The starting design was an 81-residue minibinder that laid its first helix across a largely helical face of its target, an ATPase with chaperone activity from Burkholderiales (the sequence may be just one domain of it).

Target sequence: MNDSITLPASFVSLYQPEGRTRPELPLREIAERHELCEDMAQMLAEPARALPLALGITEADVLERMHAVAGADDTGLSPAEATWVVRRLAELLGWPDPGA

Starting binder: QSDAGLTPEQRRRRDRLIIYQLIIDLLRFKEFVEDADREEKRRLVREFKELLAGFTPGEREAARRVLATAQRVVAEVEAAL

Modelled complex:
């Protein structure tokens, strides 16, 4: 059996239509999307951590800007995936969850 | 980084990371240029052009669309100086 593949419930839910428990995509495909989104969040961490001091803006302002980065057309991420990335980024940085 | 020894999956990840990094660099350029005076804008333009010139042919192919956007943005800032 492969390594334990533990997908966050918050990520799997992105592929579940409202009111349903069955995802619209096979779990293998969802895992591939998760890797894309996690890669983006991890790459944004260092630049995001530097911005409050560099620009004199708040952590919330930084997360809003990072949402725009994650949502850029060339990332290939859906709007729901981009939102997940920013919330994951906040978690990585120890910043307040922007969606809470 | 050469393609030698990369699986298709590893190649796709490398290309994705190149694209993501350039998107991040372009956003930072646009943000810092917005508040920069003329001398600082010249420095930012020069440094960003050097970053873009450092792309290998493989990197240019992987990030072609974002690279074209970055080059257009740099040219617009430079023309306004």
């Amino acid at each position: 059996m492969n390594d334990s593949i533990t997908l966050p419930a918050s990520f799997v839910s992105l592929y579940q239509p409202e009111g349903r428990t069955r995802p619209e995509l096979p779990l293998r495909e969802i895992a591939e999307r998760h890797e894309l989104c996690e890669d983006m969040a991890q790459m944004l961490a260092e630049p995001a951590r530097a911005l409050p001091l560099a620009l004199g803006i708040t952590e919330a302002d930084v997360l809003e800007r990072m949402h725009a980065v994650a949502g850029a057309d060339d990332t290939g991420l859906s709007p729901a995936e981009a939102t997940w990335v920013v919330r994951r980024l906040a978690e990585l940085l120890g910043w307040p969850d922007p969606g809470a | 980084q050469s393609d030698a020894g990369l699986t298709p999956e590893q190649r796709r990840r490398r290309d994705r990371l190149i694209i993501y990094q350039l998107i991040i660099d372009l956003l930072r350029f646009k943000e810092f240029v917005e508040d920069a005076d003329r001398e600082e804008k010249r420095r930012l333009v020069r440094e960003f052009k050097e970053l873009l010139a450092g792309f290998t042919p493989g990197e240019r192919e992987a990030a072609r669309r974002v690279l074209a956007t970055a080059q257009r943005v740099v040219a617009e800032v430079e023309a306004a100086l």

The structures and effects on binding described here were all computed, and none was measured.

Near the start of helix 1, the binder's Arg13 and Arg16 formed salt bridges with target Asp39. In the middle, binder Tyr20 and Ile24 covered a patch that included target Met40, Met43 and Leu44. Farther along, binder Glu31 paired with target Arg65, and binder Phe32 rested on target Ala54 and Leu55. From helix 3, the binder's own Arg65 and Val66 reached Asp74 in a target loop. Each mutant was made from the running best, initially this design, and compared with it.

The first mutation, Arg16Tyr, was expected to weaken binding. The arginine had leaned on target Leu36 while pairing with Asp39, and with tyrosine there the binder could not be placed reliably. An aromatic ring can cover a leucine but offers an aspartate no positive charge, so the missing salt bridge was a plausible cause.

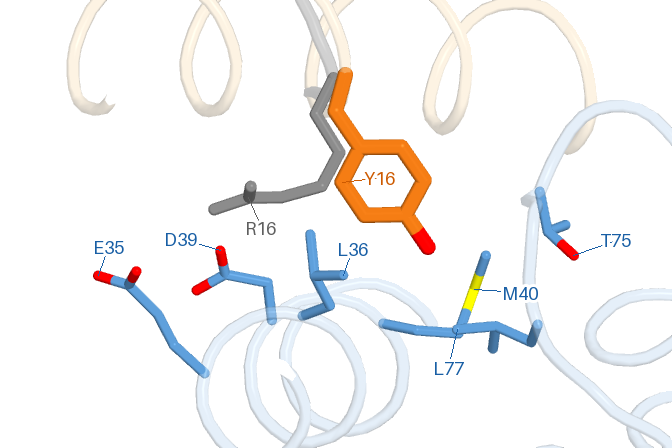
Arg16Tyr overlaid on the earlier pose near target Glu35, Leu36 and Asp39, with the old side chain gray, the new one orange and target residues blue. Only one of the repeated predictions is pictured each time, with dashes for its possible hydrogen bonds; a bond that most other predictions lack is treated as absent in the text.

The Ile24Phe mutant was predicted to bind less avidly than the running best. Isoleucine had fitted against target Met43, Leu44 and Pro47, whereas phenylalanine gave no dependable pose. Both are hydrophobic, which suggests that the trouble lay in the size or shape of the ring.

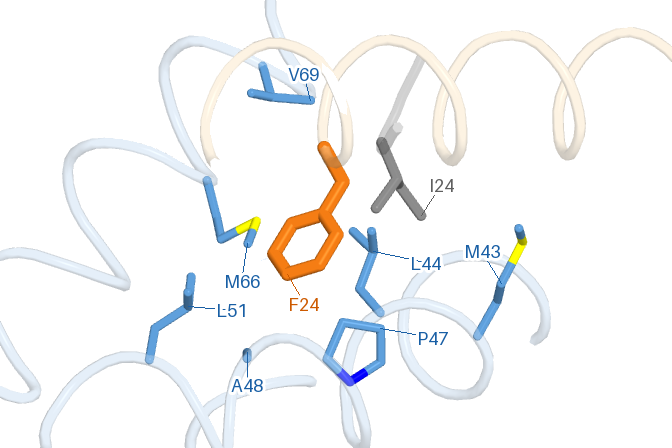
Ile24Phe among target residues including Met43, Leu44 and Pro47.

For the binder carrying Tyr20Val and Arg65Tyr, the modelled association was on par with the running best. Tyr20 had spanned target Asp39, Met40, Met43 and Thr75, while the smaller valine touched Met43 and Leu44. On helix 3, the new tyrosine replaced a salt bridge to target Asp74 with packing against Asp74 and Thr75. The pose shifted too, bringing binder Arg13 and Arg16 onto target Met43 as other contacts fell away. Gains may have offset losses, but the two mutations could not be judged separately, and neither was kept.

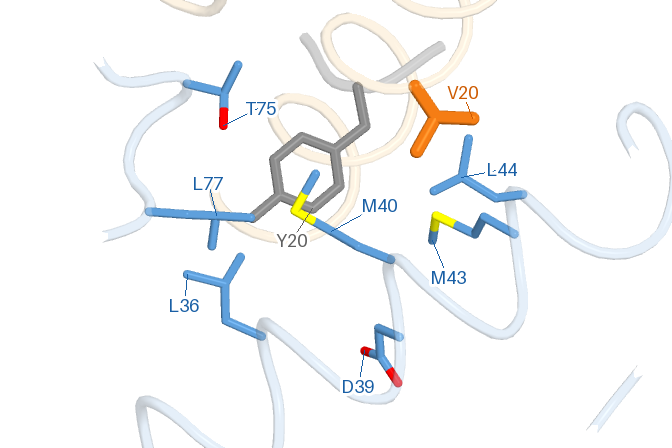
Tyr20Val with target Asp39, Met40, Met43, Leu44 and Thr75.

The Arg13Glu mutant probably bound worse, according to the prediction. Arg13 had formed a salt bridge with target Asp39, and reversing its charge left the binder's position uncertain. A glutamate here would face both Asp39 and Glu35 of the target, where repulsion seems likely.

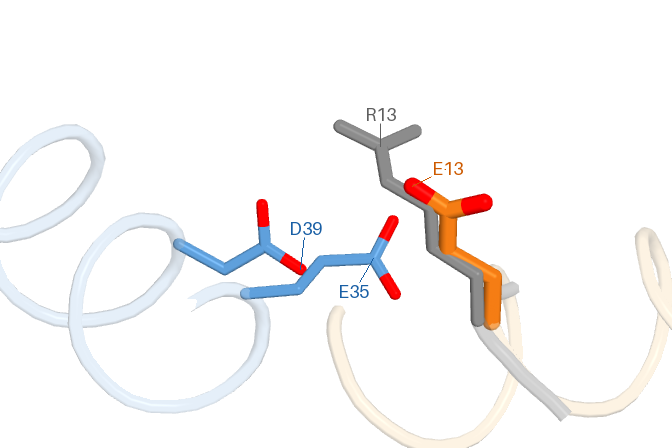
Arg13Glu overlaid on the earlier pose, beside target Glu35 and Asp39.

Arg13Asn was expected to weaken binding as well. Asparagine is short and neutral, unable to reproduce the salt bridge to target Asp39, and no trustworthy pose emerged. Avoiding repulsion was apparently not enough: the site seemed to need arginine's charge, its reach, or both.

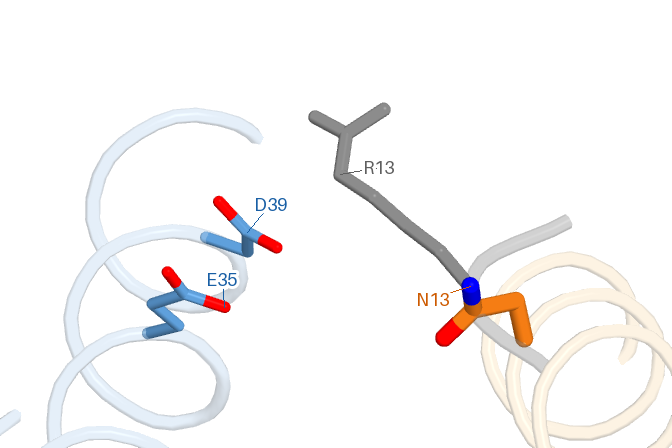
Arg13Asn beside target Glu35 and Asp39.

The Tyr20Ile mutant was predicted to hold the target less tightly than the running best. Tyrosine's broad contact with target Asp39, Met40, Met43 and Thr75 gave way to an ill-defined complex. A compact, branched side chain may cover too little of this patch. The similar valine had been tolerated, but only alongside a second mutation and a shifted pose.

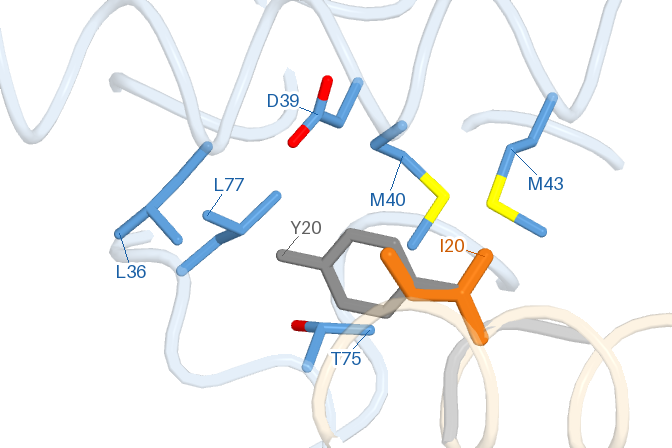
Tyr20Ile overlaid on the earlier pose, near target Asp39, Met40, Met43 and Thr75.

With Arg13Glu and Arg28Lys together, the computed association was disfavored relative to the running best. Arg13 had paired with target Asp39, while Arg28 had only grazed target Pro47, and the double mutant could not be placed with confidence. The charge reversal had already hurt by itself and could account for this result, leaving the effect of the lysine unknown.

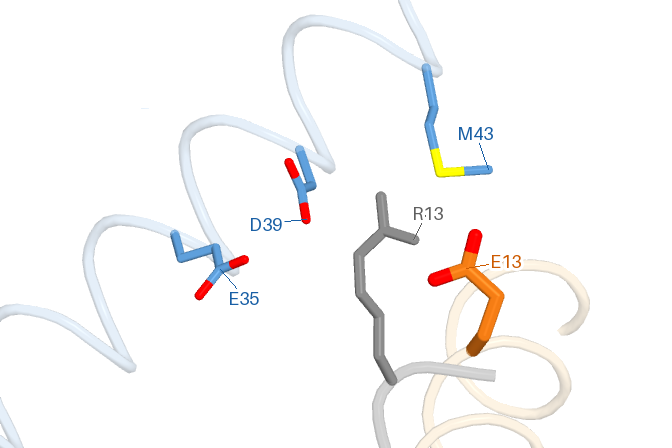
Arg13Glu with target Glu35, Asp39 and Met43.

The Glu31Met mutant bound far better in the prediction, and it became the running best. Glutamate had lain against target Arg65 and formed a salt bridge with it. Methionine kept the packing and also reached target Leu51 and Leu55. Nearby, binder Phe32 gained contact with target Leu51, and binder Glu34 took over the pairing with target Arg65. A flexible, nonpolar side chain presumably suited the leucines better than a carboxylate did. A salt bridge can be worth giving up, especially when a neighbor can replace it.

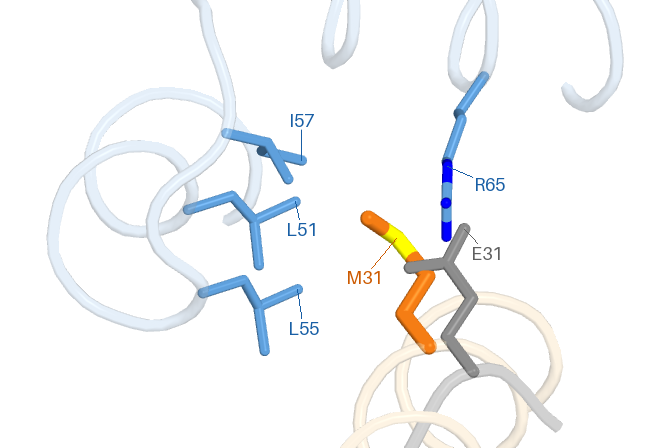
Glu31Met with target Leu51, Leu55, Ile57 and Arg65.

Phe32Asp, made with Met31 in place, was expected to weaken binding sharply. The phenyl ring had covered target Leu51, Ala54 and Leu55, and the aspartate version had no reliable pose. The mutation probably cost twice, removing hydrophobic contact and setting a charge against side chains that cannot stabilize it.

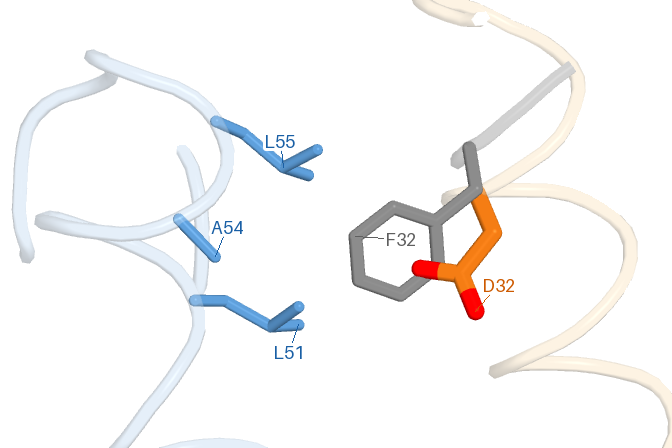
Phe32Asp facing target Leu51, Ala54 and Leu55.

The mutant combining Arg13Val and Gln21Met was predicted to bind far less avidly than the running best. Arg13 had been bridging both Glu35 and Asp39 of the target, and Gln21 had rested on target Met43. After the changes, the binder's placement was uncertain. Losing the arginine fits the earlier results at position 13, although a contribution from Met21 cannot be excluded.

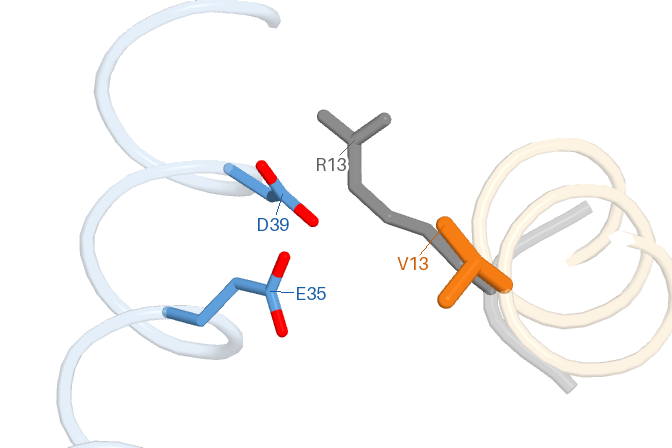
Arg13Val overlaid on the earlier pose, beside target Glu35 and Asp39.

For the binder carrying Tyr20Thr, the modelled association was strongly disfavored. In the running best, the tyrosine hydrogen-bonded to the backbone of target Leu36 and lay against Asp39, Met40, Met43 and Thr75. Threonine retained only the two methionines. The losses also spread: binder Leu17 left target Asp39, and binder Ile23 and Arg65 both let go of target Asp74. The large ring may therefore help to seat the surrounding interface.

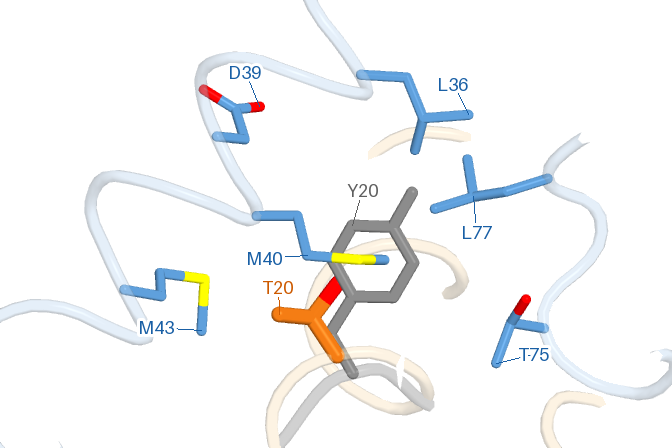
Tyr20Thr with target Leu36, Asp39, Met40, Met43 and Thr75.

The Tyr20Arg mutant probably bound far worse, going by the computation. Tyrosine's packing and backbone hydrogen bond were not replaced by any well-defined arrangement. Arginine is long and might in principle pair with target Asp39, but much of this site is nonpolar, and its charged tip may have been costly to bury there.

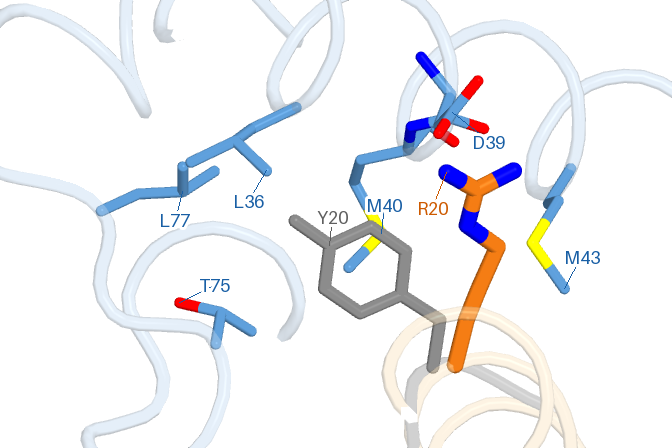
Tyr20Arg overlaid on the earlier pose, near target Leu36, Asp39, Met40 and Met43.

Arg28Met was expected to improve binding greatly, and it joined Glu31Met in the running best. Arginine had rested on target Pro47 alone, whereas methionine touched both Pro47 and Leu51. The gain came even though binder Leu27 lost contact with target Met66 and binder Glu34 lost its salt bridge to target Arg65. As at position 31, an uncharged side chain seemed the better match for the hydrophobic surface around target Leu51.

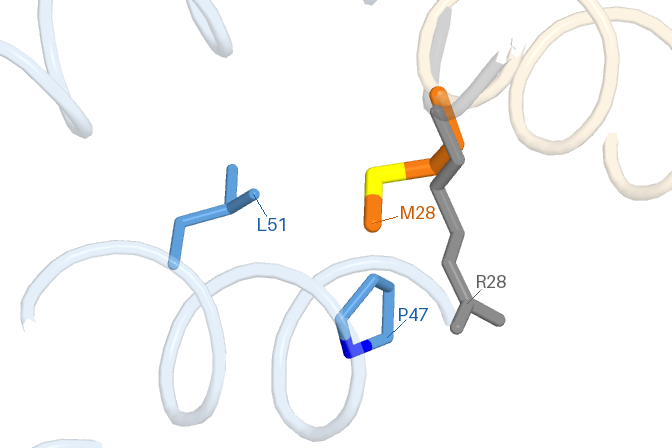
Arg28Met beside target Pro47 and Leu51.

The Tyr20Trp mutant was predicted to bind about as well as the running best, so tyrosine stayed. In this background, both rings hydrogen-bonded to the backbone of target Thr75. Tryptophan kept tyrosine's packing partners and added target Leu36 and Leu77, and binder Ile19 and Leu27 gained contacts too. However, binder Arg16 lost its salt bridges to target Glu35 and Asp39, and binder Leu17 parted from Asp39. The extra packing may simply have balanced those losses.

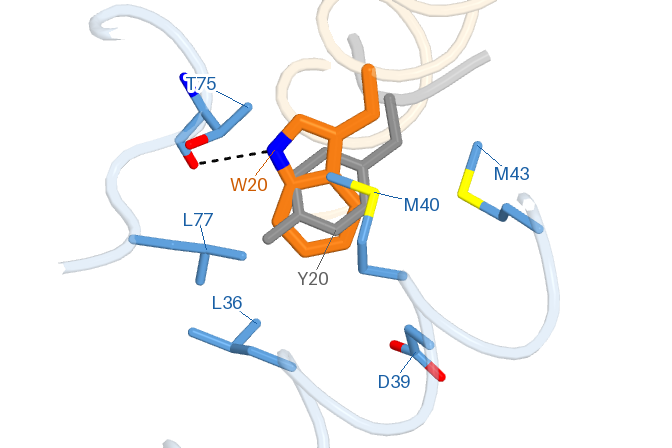
Tyr20Trp with target Leu36, Asp39, Met40, Met43, Thr75 and Leu77.

For the binder carrying Ile19Lys and Leu27Gly, the computed association was favored over the running best, and both mutations were kept. Ile19 had only brushed target Asp74, while lysine hydrogen-bonded to that residue's backbone. Glycine gave up most of Leu27's contact with target Val69. Meanwhile, binder Tyr20 moved its packing and hydrogen bond from target Thr75 to Leu36. A lysine beside an acidic loop residue is an appealing explanation, but neither mutation was tried alone, so the credit belongs to the pair.

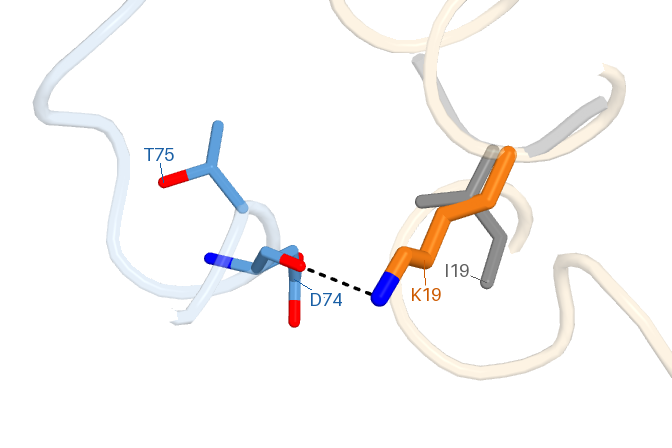
Ile19Lys beside target Asp74 and Thr75.

The mutant with Gln21Phe and Ile24Gln bound far worse in the prediction. Gln21 had touched target Met43, and Ile24 had nestled against target Met40, Met43 and Leu44. With both replaced, no convincing pose remained. A polar amide would be a poor match for that hydrophobic patch, though the bulky ring at position 21 could also have interfered.

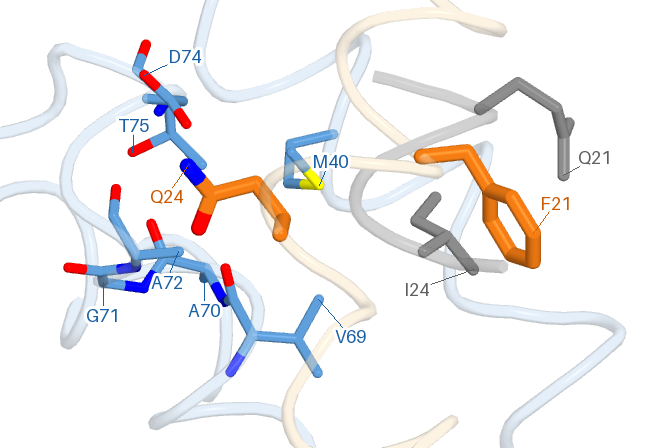
Ile24Gln and Gln21Phe overlaid on the earlier pose, with target residues including Met40, Val69, Asp74 and Thr75.

The best design overall carried Ile19Lys, Leu27Gly, Arg28Met and Glu31Met, and it was predicted to bind far better than the start, with a confidently modelled interface.

Final binder: QSDAGLTPEQRRRRDRLIKYQLIIDLGMFKMFVEDADREEKRRLVREFKELLAGFTPGEREAARRVLATAQRVVAEVEAAL

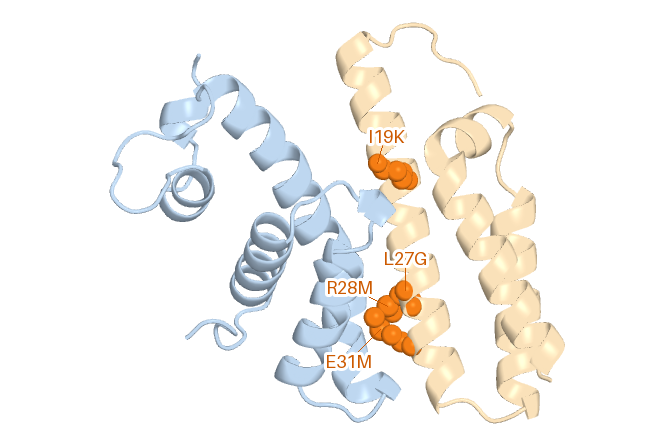
The whole final complex, with the target pale blue, the binder pale orange and the side chains that differ from the start as orange spheres.

For this target, the predictions favor a helix that is positively charged at one end of the interface and hydrophobic toward the other. Arginines at binder positions 13 and 16 meet target Glu35 and Asp39, and every mutant that removed one fared worse. In the middle, position 20 is best served by a large aromatic, tyrosine or tryptophan, and position 24 by isoleucine against target Met40, Met43 and Leu44. Around target Pro47, Leu51, Leu55 and Met66, the predictions favor methionines at binder positions 28 and 31 and phenylalanine at 32, with binder Glu34 available to pair with target Arg65, as it did in the final complex. Lysine at 19, facing the target's Asp74 loop, is favored in combination with glycine at 27.

The same predictions argue against acidic or neutral replacements at 13, arginine or a small side chain as a lone change at 20, a bulky ring and possibly a polar group at 24, and charged side chains at 28, 31 and 32, where the target offers a mostly hydrophobic surface.